The target was the transcriptional regulator MntR from Treponema.

Target sequence: MYESGENYLETVLILQKEHDVVRSIDIARKLGVSKPSVSRAMGLLRQAGYIEMPENGPVFLTEKGRAEAERIYSRHCGLTSFLEKITGVSRAQAEENACRIEHIIDDDVFQGILNYMHTTLK

Starting nanobody, numbered sequentially along the chain: ELQLVESGGGLVQAGGSLTVSCAASGFDIEFNGMGWSRQAPGKERELVAYIWVAGDKNYEDTVKGRFTISRDNAKNTLYLQMNSLKPEDTAMYYCARLDFSNRRPLYWGQGTQVTVSG

The predicted pose of the binder on its target:
């Protein structure tokens, strides 16, 4: 579960900016997905060491989880900026498309995009 | 090519303040984890402060409350404001671009010397 797990993890990071405490219901609302889907994803992320979640308690990013969420967020921001610059579409459209790309792009391809944007599009 | 150029180091009295800065080129700090490491004579290099893309800041316990990391993405510059300096803070200070997976420096500059007297 590459794309779904990364999307959940990034969502926890984003929600932490808006809330003191992040709960599974907040994630379900933000992503527009069912509570059972969130519960399964959180279980997998906890087992993999990306989050801590006391029984029926709030969701916390581990050090590993925060680092991974920040990596995905970097892709989100970088791809949004890139798409805006090369296409001239609205930020909203660029962001929506960046969200579709950020989970599947290889890291060295993404780094190449950042390098191109820095050297050529500045 | 990637470059990190630290500056602003110098001699300062204990209890004083100093800001060191790091000009980055070859990449945008906006999309990267960035940090400050220091190395005192005879000691291992240690990460003392770092900032993530989303803006979360982290500090080593010995500097927490005294040091503030910040960045200016438009100038592509990272800063470390150091207050209430102690002789134990004497070290070469290195700006670093961090690996997301383990927070280890992928690249760092030449460093800038901070010397705290008294």

Every structure and every effect on binding described here was predicted by computation, not measured.

The first step, p.Val53Ala, made the nanobody less likely to bind, by the model. In CDR2, Val53 had rested against the target's Tyr73 and Ser74 and formed a backbone hydrogen bond with its Glu70. With alanine, no reliable complex emerged, perhaps because a methyl group covered too little of that surface. The starting design remained the template for editing.

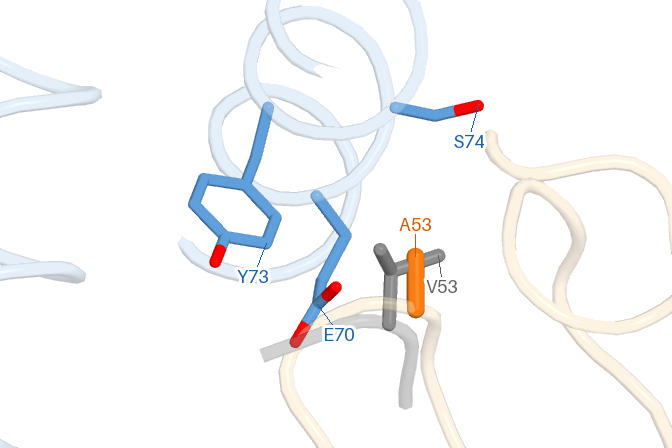
The p.Val53Ala edit, with the old side chain gray, the new one orange and target Glu70, Tyr73 and Ser74 blue. Each close-up shows one of several predicted models, with close polar atoms joined by dashes; some don't hold up in repeat predictions, and the text doesn't count them.

Step 2, p.Asn32Phe/p.Ala54Ser/p.Pro105Val, gave a design the model judged far more likely to bind. In CDR1, Asn32 had lacked a stable partner, whereas Phe32 met the target's hydrophobic Leu114. In CDR2, Ser54 lost alanine's contact with target Leu13 but kept Tyr73 and the backbone bond to Glu70, adding another hydrogen bond to that glutamate. Position 105, in CDR3, made no lasting contact either way. The edits' contributions could not be separated here, and all three entered the template.

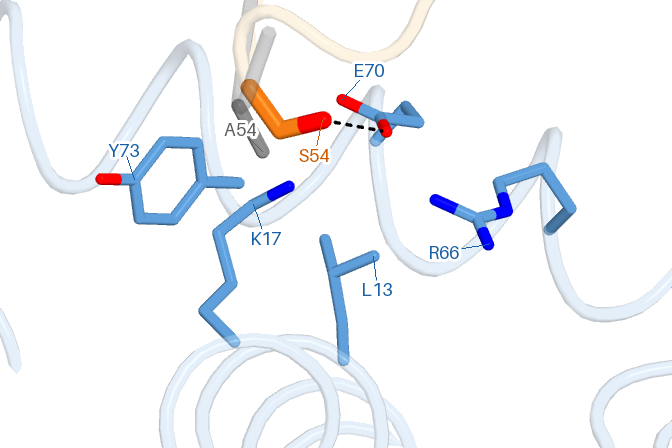
The p.Ala54Ser edit among target Leu13, Glu70 and Tyr73.

With p.Asp28Thr, in step 3, binding was predicted to be less likely. Both CDR1 residues hydrogen-bonded to target His118, but only aspartate also lay snugly against it. Losing that fit, or the negative charge near target Lys122, may have been the cost. Asp28 stayed.

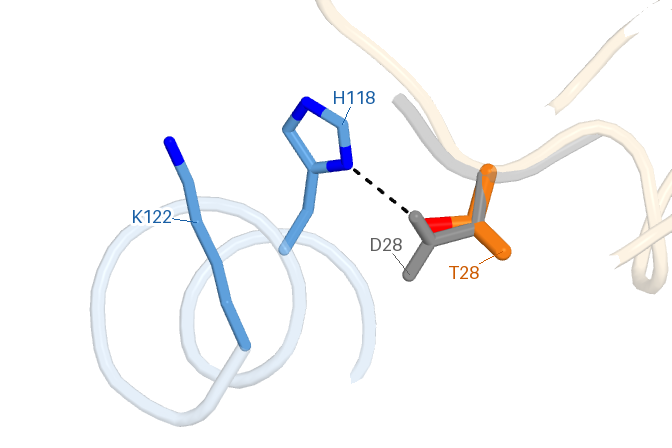
The p.Asp28Thr edit beside target His118 and Lys122.

Step 4 combined p.Trp52Asn/p.Ser101Val/p.Arg103Ile and left the nanobody far less likely to bind, by the model. Trp52 in CDR2 had spanned target Arg66, Ala67 and Glu70. In CDR3, Ser101 had no regular partner and Arg103 only grazed target Glu63. The variant could not be placed with confidence and was dropped. Loss of the broad indole ring was a plausible cause, though not an isolated one.

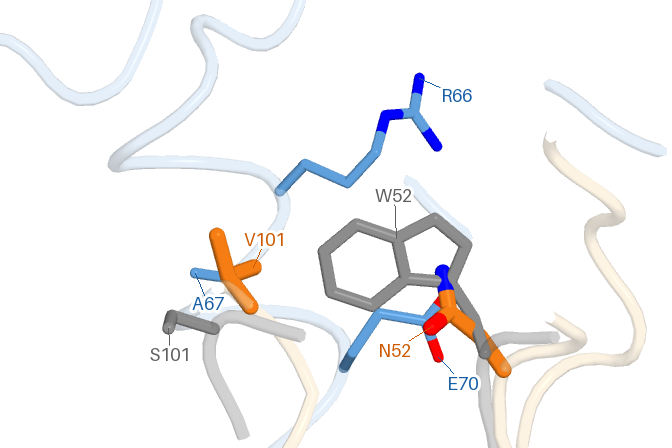
The p.Trp52Asn/p.Ser101Val edits with target Arg66, Ala67 and Glu70.

After p.Asp28Ser/p.Val53Leu, step 5, the model again found binding much less likely. Ser28 kept the hydrogen bond to target His118 without aspartate's packing. Leu53 touched target Tyr73 and Ser74, as valine had, and showed a backbone bond to Glu70. These modest differences did not explain so large a decline, and neither edit was kept.

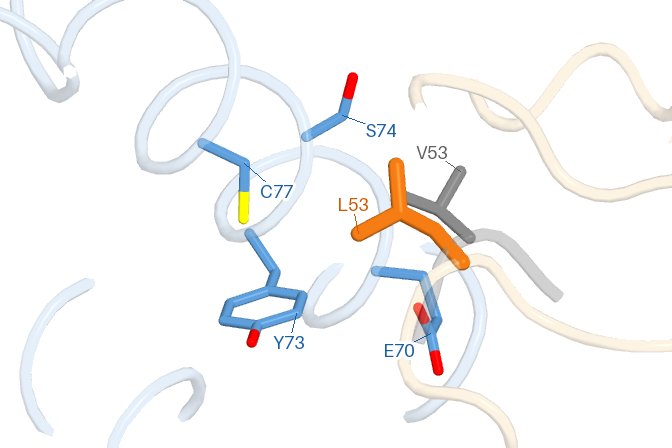
The p.Val53Leu edit near target Glu70, Tyr73, Ser74 and Cys77.

Step 6, p.Val53Thr, lowered the predicted likelihood of binding. Threonine, close to valine in shape, preserved the contacts with target Tyr73 and Ser74, and the binder's Phe31 even gained one with target Ser81. Replacing a methyl with a hydroxyl may have put a polar group where a nonpolar one sat more comfortably. The template kept valine.

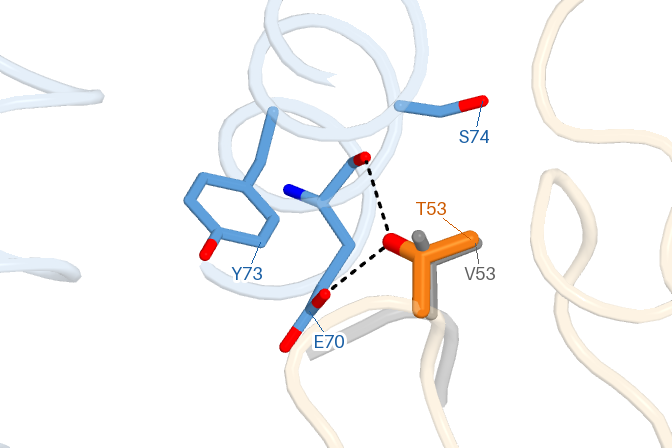
The p.Val53Thr edit against target Glu70, Tyr73 and Ser74.

In step 7, p.Asp28Phe/p.Phe100Tyr/p.Arg104Pro produced a design less likely to bind, according to the model. Phe28 lay against target Met117 and His118 but gave up the hydrogen bond to the histidine. In CDR3, Tyr100 added target Glu70 to the existing Arg71 contact, while position 104 held no steady contact before or after. The extra packing may not have repaid the lost bond, although proline could also have strained the loop. None was retained.

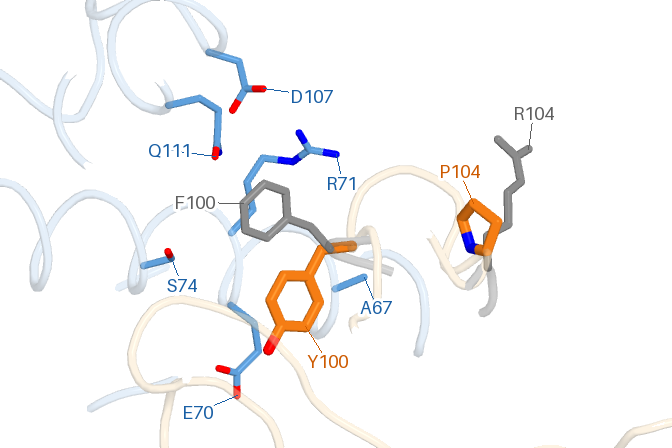
The p.Phe100Tyr/p.Arg104Pro edits with target Glu70, Arg71 and Ser74.

Step 8, p.Trp52Lys/p.Asp56Gln, made binding far less likely in the model. It removed both the ring covering target Arg66, Ala67 and Glu70 and the CDR2 carboxylate that formed salt bridges with target Lys17 and Arg66. No dependable binding mode remained. A lysine near Arg66 might also have been repelled. The template was unchanged.

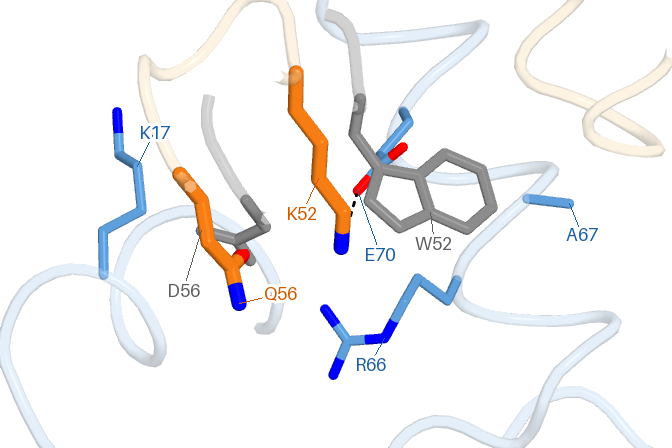
The p.Trp52Lys/p.Asp56Gln edits near target Lys17, Arg66, Ala67 and Glu70.

The single edit p.Ser54Met, step 9, was predicted to leave the nanobody far less likely to bind. Methionine reached target Leu13, Ile14 and Lys17 as well as Tyr73, yet kept only the backbone bond to Glu70. Touching more residues did not help, possibly because the long side chain crowded the site and lacked serine's hydroxyl. Ser54 remained.

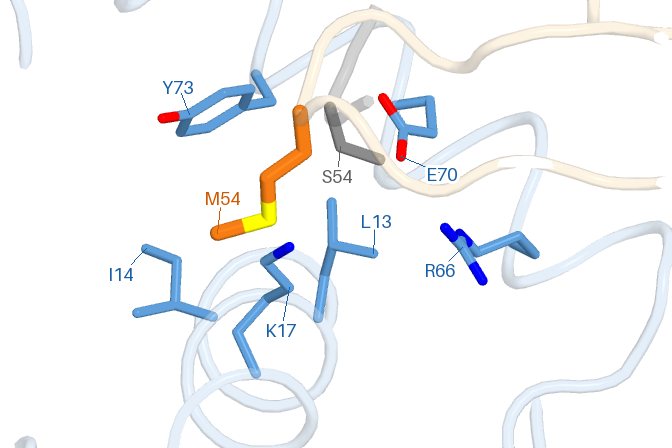
The p.Ser54Met edit among target Leu13, Ile14, Lys17, Glu70 and Tyr73.

Step 10 introduced p.Phe31Tyr/p.Ser54Gln, and the modelled likelihood of binding fell sharply. Phe31 in CDR1 had nestled among target Cys77, Gly78, Leu114 and Met117, with a backbone bond to Ser74. The variant had no trustworthy placement and was discarded. A hydroxyl in that largely nonpolar patch, a longer residue at position 54, or both could have been responsible.

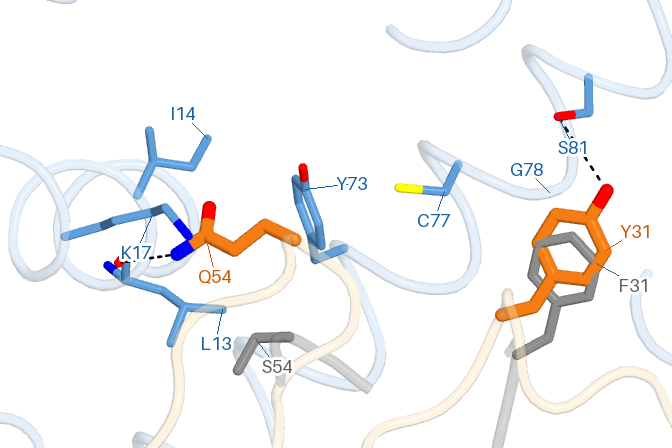
The p.Phe31Tyr/p.Ser54Gln edits with target Leu13, Tyr73, Cys77 and Gly78.

With p.Phe32Asn/p.Ser54Ala/p.Arg104Ala, step 11, the design was far less likely to bind, by the model. It lacked the ring that had met target Leu114 and the hydroxyl that had bonded to target Glu70, while Arg104 had no stable contact to lose. The complex became uncertain, consistent with the first two edits undoing much of step 2. The template stood.

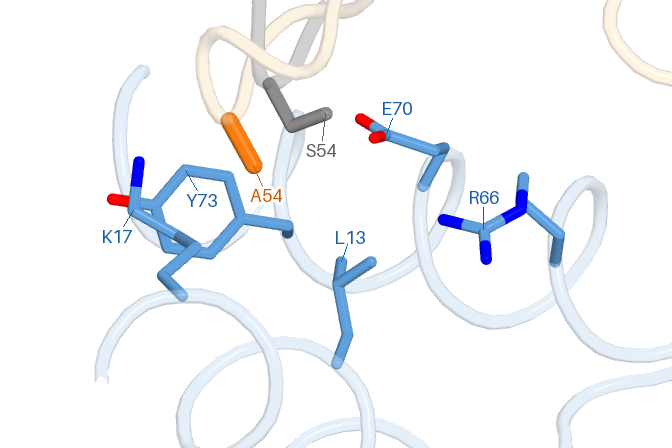
The p.Ser54Ala edit beside target Leu13, Glu70 and Tyr73.

Step 12, p.Phe31Val/p.Phe32Tyr/p.Ser54Asn, also made predicted binding much less likely. Both CDR1 rings that had touched target Leu114 were altered, along with the serine bonded to target Glu70. No convincing arrangement was found, so the damage could not be traced to any one edit, and all were set aside.

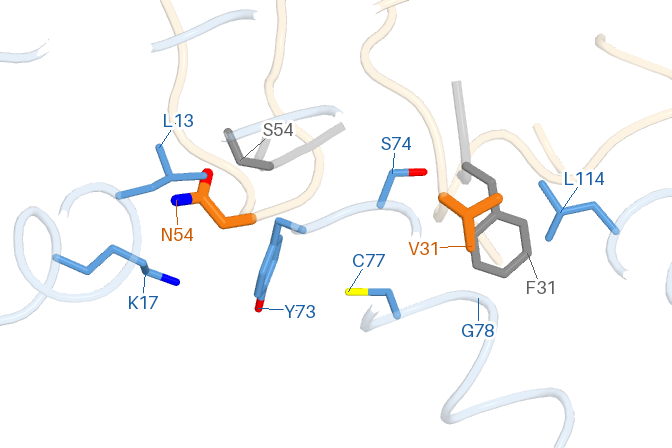
The p.Phe31Val/p.Ser54Asn edits near target Tyr73, Cys77, Gly78 and Leu114.

In step 13, p.Ser54Ala alone left the nanobody less likely to bind in the model. Alanine retained the contact with target Tyr73 and the backbone bond to Glu70 but lost the additional hydrogen bond, supporting a role for the hydroxyl. Serine was kept. The steeper fall in step 11 suggested that the edit at position 32 or 104 had cost something too.

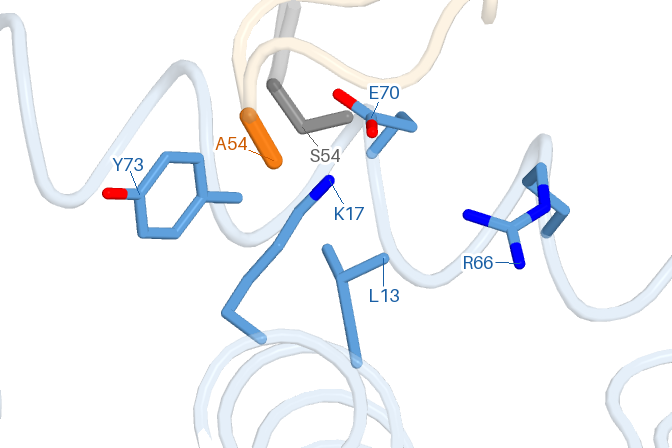
The p.Ser54Ala edit with target Lys17, Arg66, Glu70 and Tyr73.

Step 14, p.Phe31Thr, was enough to make binding far less likely, by the model. With the ring gone from target Cys77, Gly78, Leu114 and Met117, the nanobody had no well-defined position. A small polar side chain presumably could not fill that patch, and Phe31 stayed.

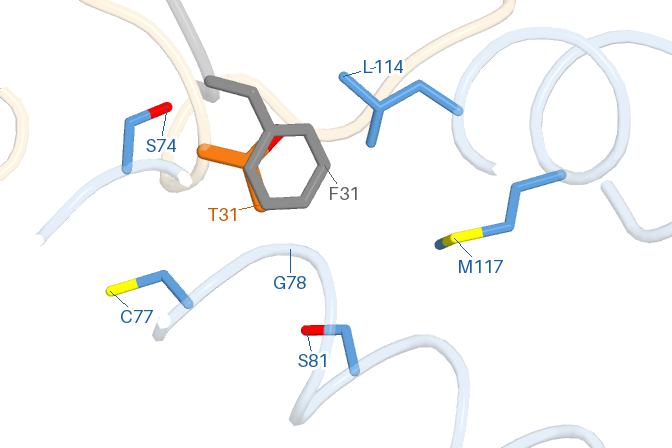
The p.Phe31Thr edit among target Cys77, Gly78, Leu114 and Met117.

For p.Asp56Glu, step 15, the model found binding more likely. Asp56 had formed salt bridges with target Lys17 and Arg66 but also sat near the negative charge of Glu70. The longer Glu56 lay along Arg66, showing neither the bridges nor that close approach. Relief from repulsion, together with the packing, may have outweighed the lost ion pairs. Glu56 joined the template.

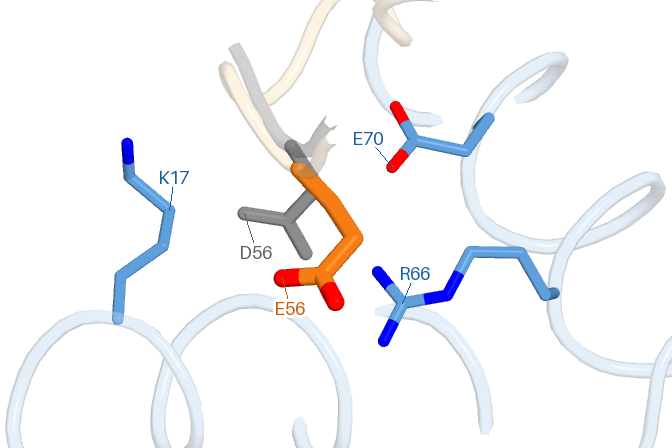
The p.Asp56Glu edit beside target Lys17, Arg66 and Glu70.

Step 16, p.Gly33Pro/p.Asn58Thr, raised the predicted likelihood of binding. Neither position 33 in CDR1 nor 58 in CDR2 touched the target consistently, before or after. Elsewhere, the binder's Phe100 gained packing against target Ser74, and its Arg103 against target Glu63. Proline may have stiffened CDR1, but the contacts did not reveal which edit helped. Both were carried forward.

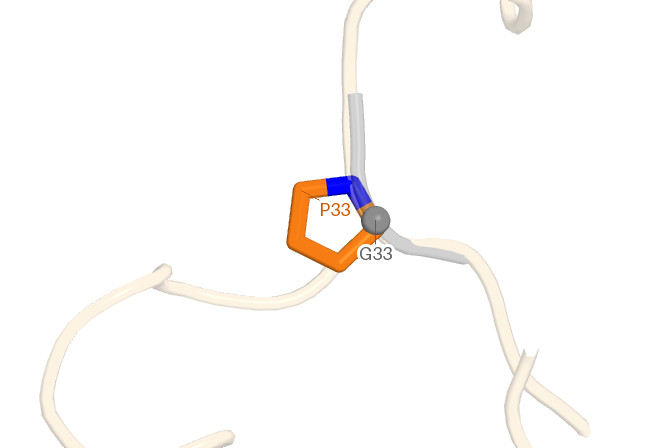
The p.Gly33Pro edit, with no target residue near enough to be drawn.

The best design thus carried p.Asn32Phe/p.Gly33Pro/p.Ala54Ser/p.Asp56Glu/p.Asn58Thr/p.Pro105Val and was, by the model, far more likely to bind than the starting nanobody, with a confidently predicted interface.

Final sequence: ELQLVESGGGLVQAGGSLTVSCAASGFDIEFFPMGWSRQAPGKERELVAYIWVSGEKTYEDTVKGRFTISRDNAKNTLYLQMNSLKPEDTAMYYCARLDFSNRRVLYWGQGTQVTVSG

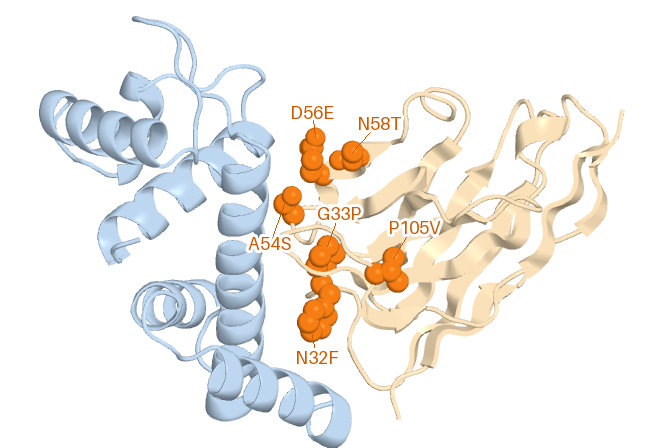
The whole final complex, with the target pale blue, the binder pale orange and side chains that differ from the start as orange spheres.

Overall, the predictions favored nonpolar packing on the target's helices, flanked by well-placed hydrogen bonds. In the binder's CDR1, that meant aromatic Phe31 in the patch formed by target Cys77, Gly78, Leu114 and Met117, Phe32 beside it, and Asp28 bonded to target His118. In CDR2, it meant broad Trp52 over target Arg66, Ala67 and Glu70, compact nonpolar Val53 on target Tyr73 and Ser74, small Ser54 bonded to target Glu70, and glutamate rather than aspartate at position 56. In CDR3, Phe100 covered target Glu70, Arg71 and Ser74, while Arg103 formed a salt bridge with target Glu63. Phe32, Trp52, Phe100 and Arg103 were never tested alone, nor were the noncontacting Pro33, Thr58 and Val105.

The predictions disfavored threonine at binder position 28 or 31, a smaller or polar residue at 53, and a long side chain or a missing hydroxyl at 54. Extra contacts or salt bridges did not by themselves make predicted binding more likely.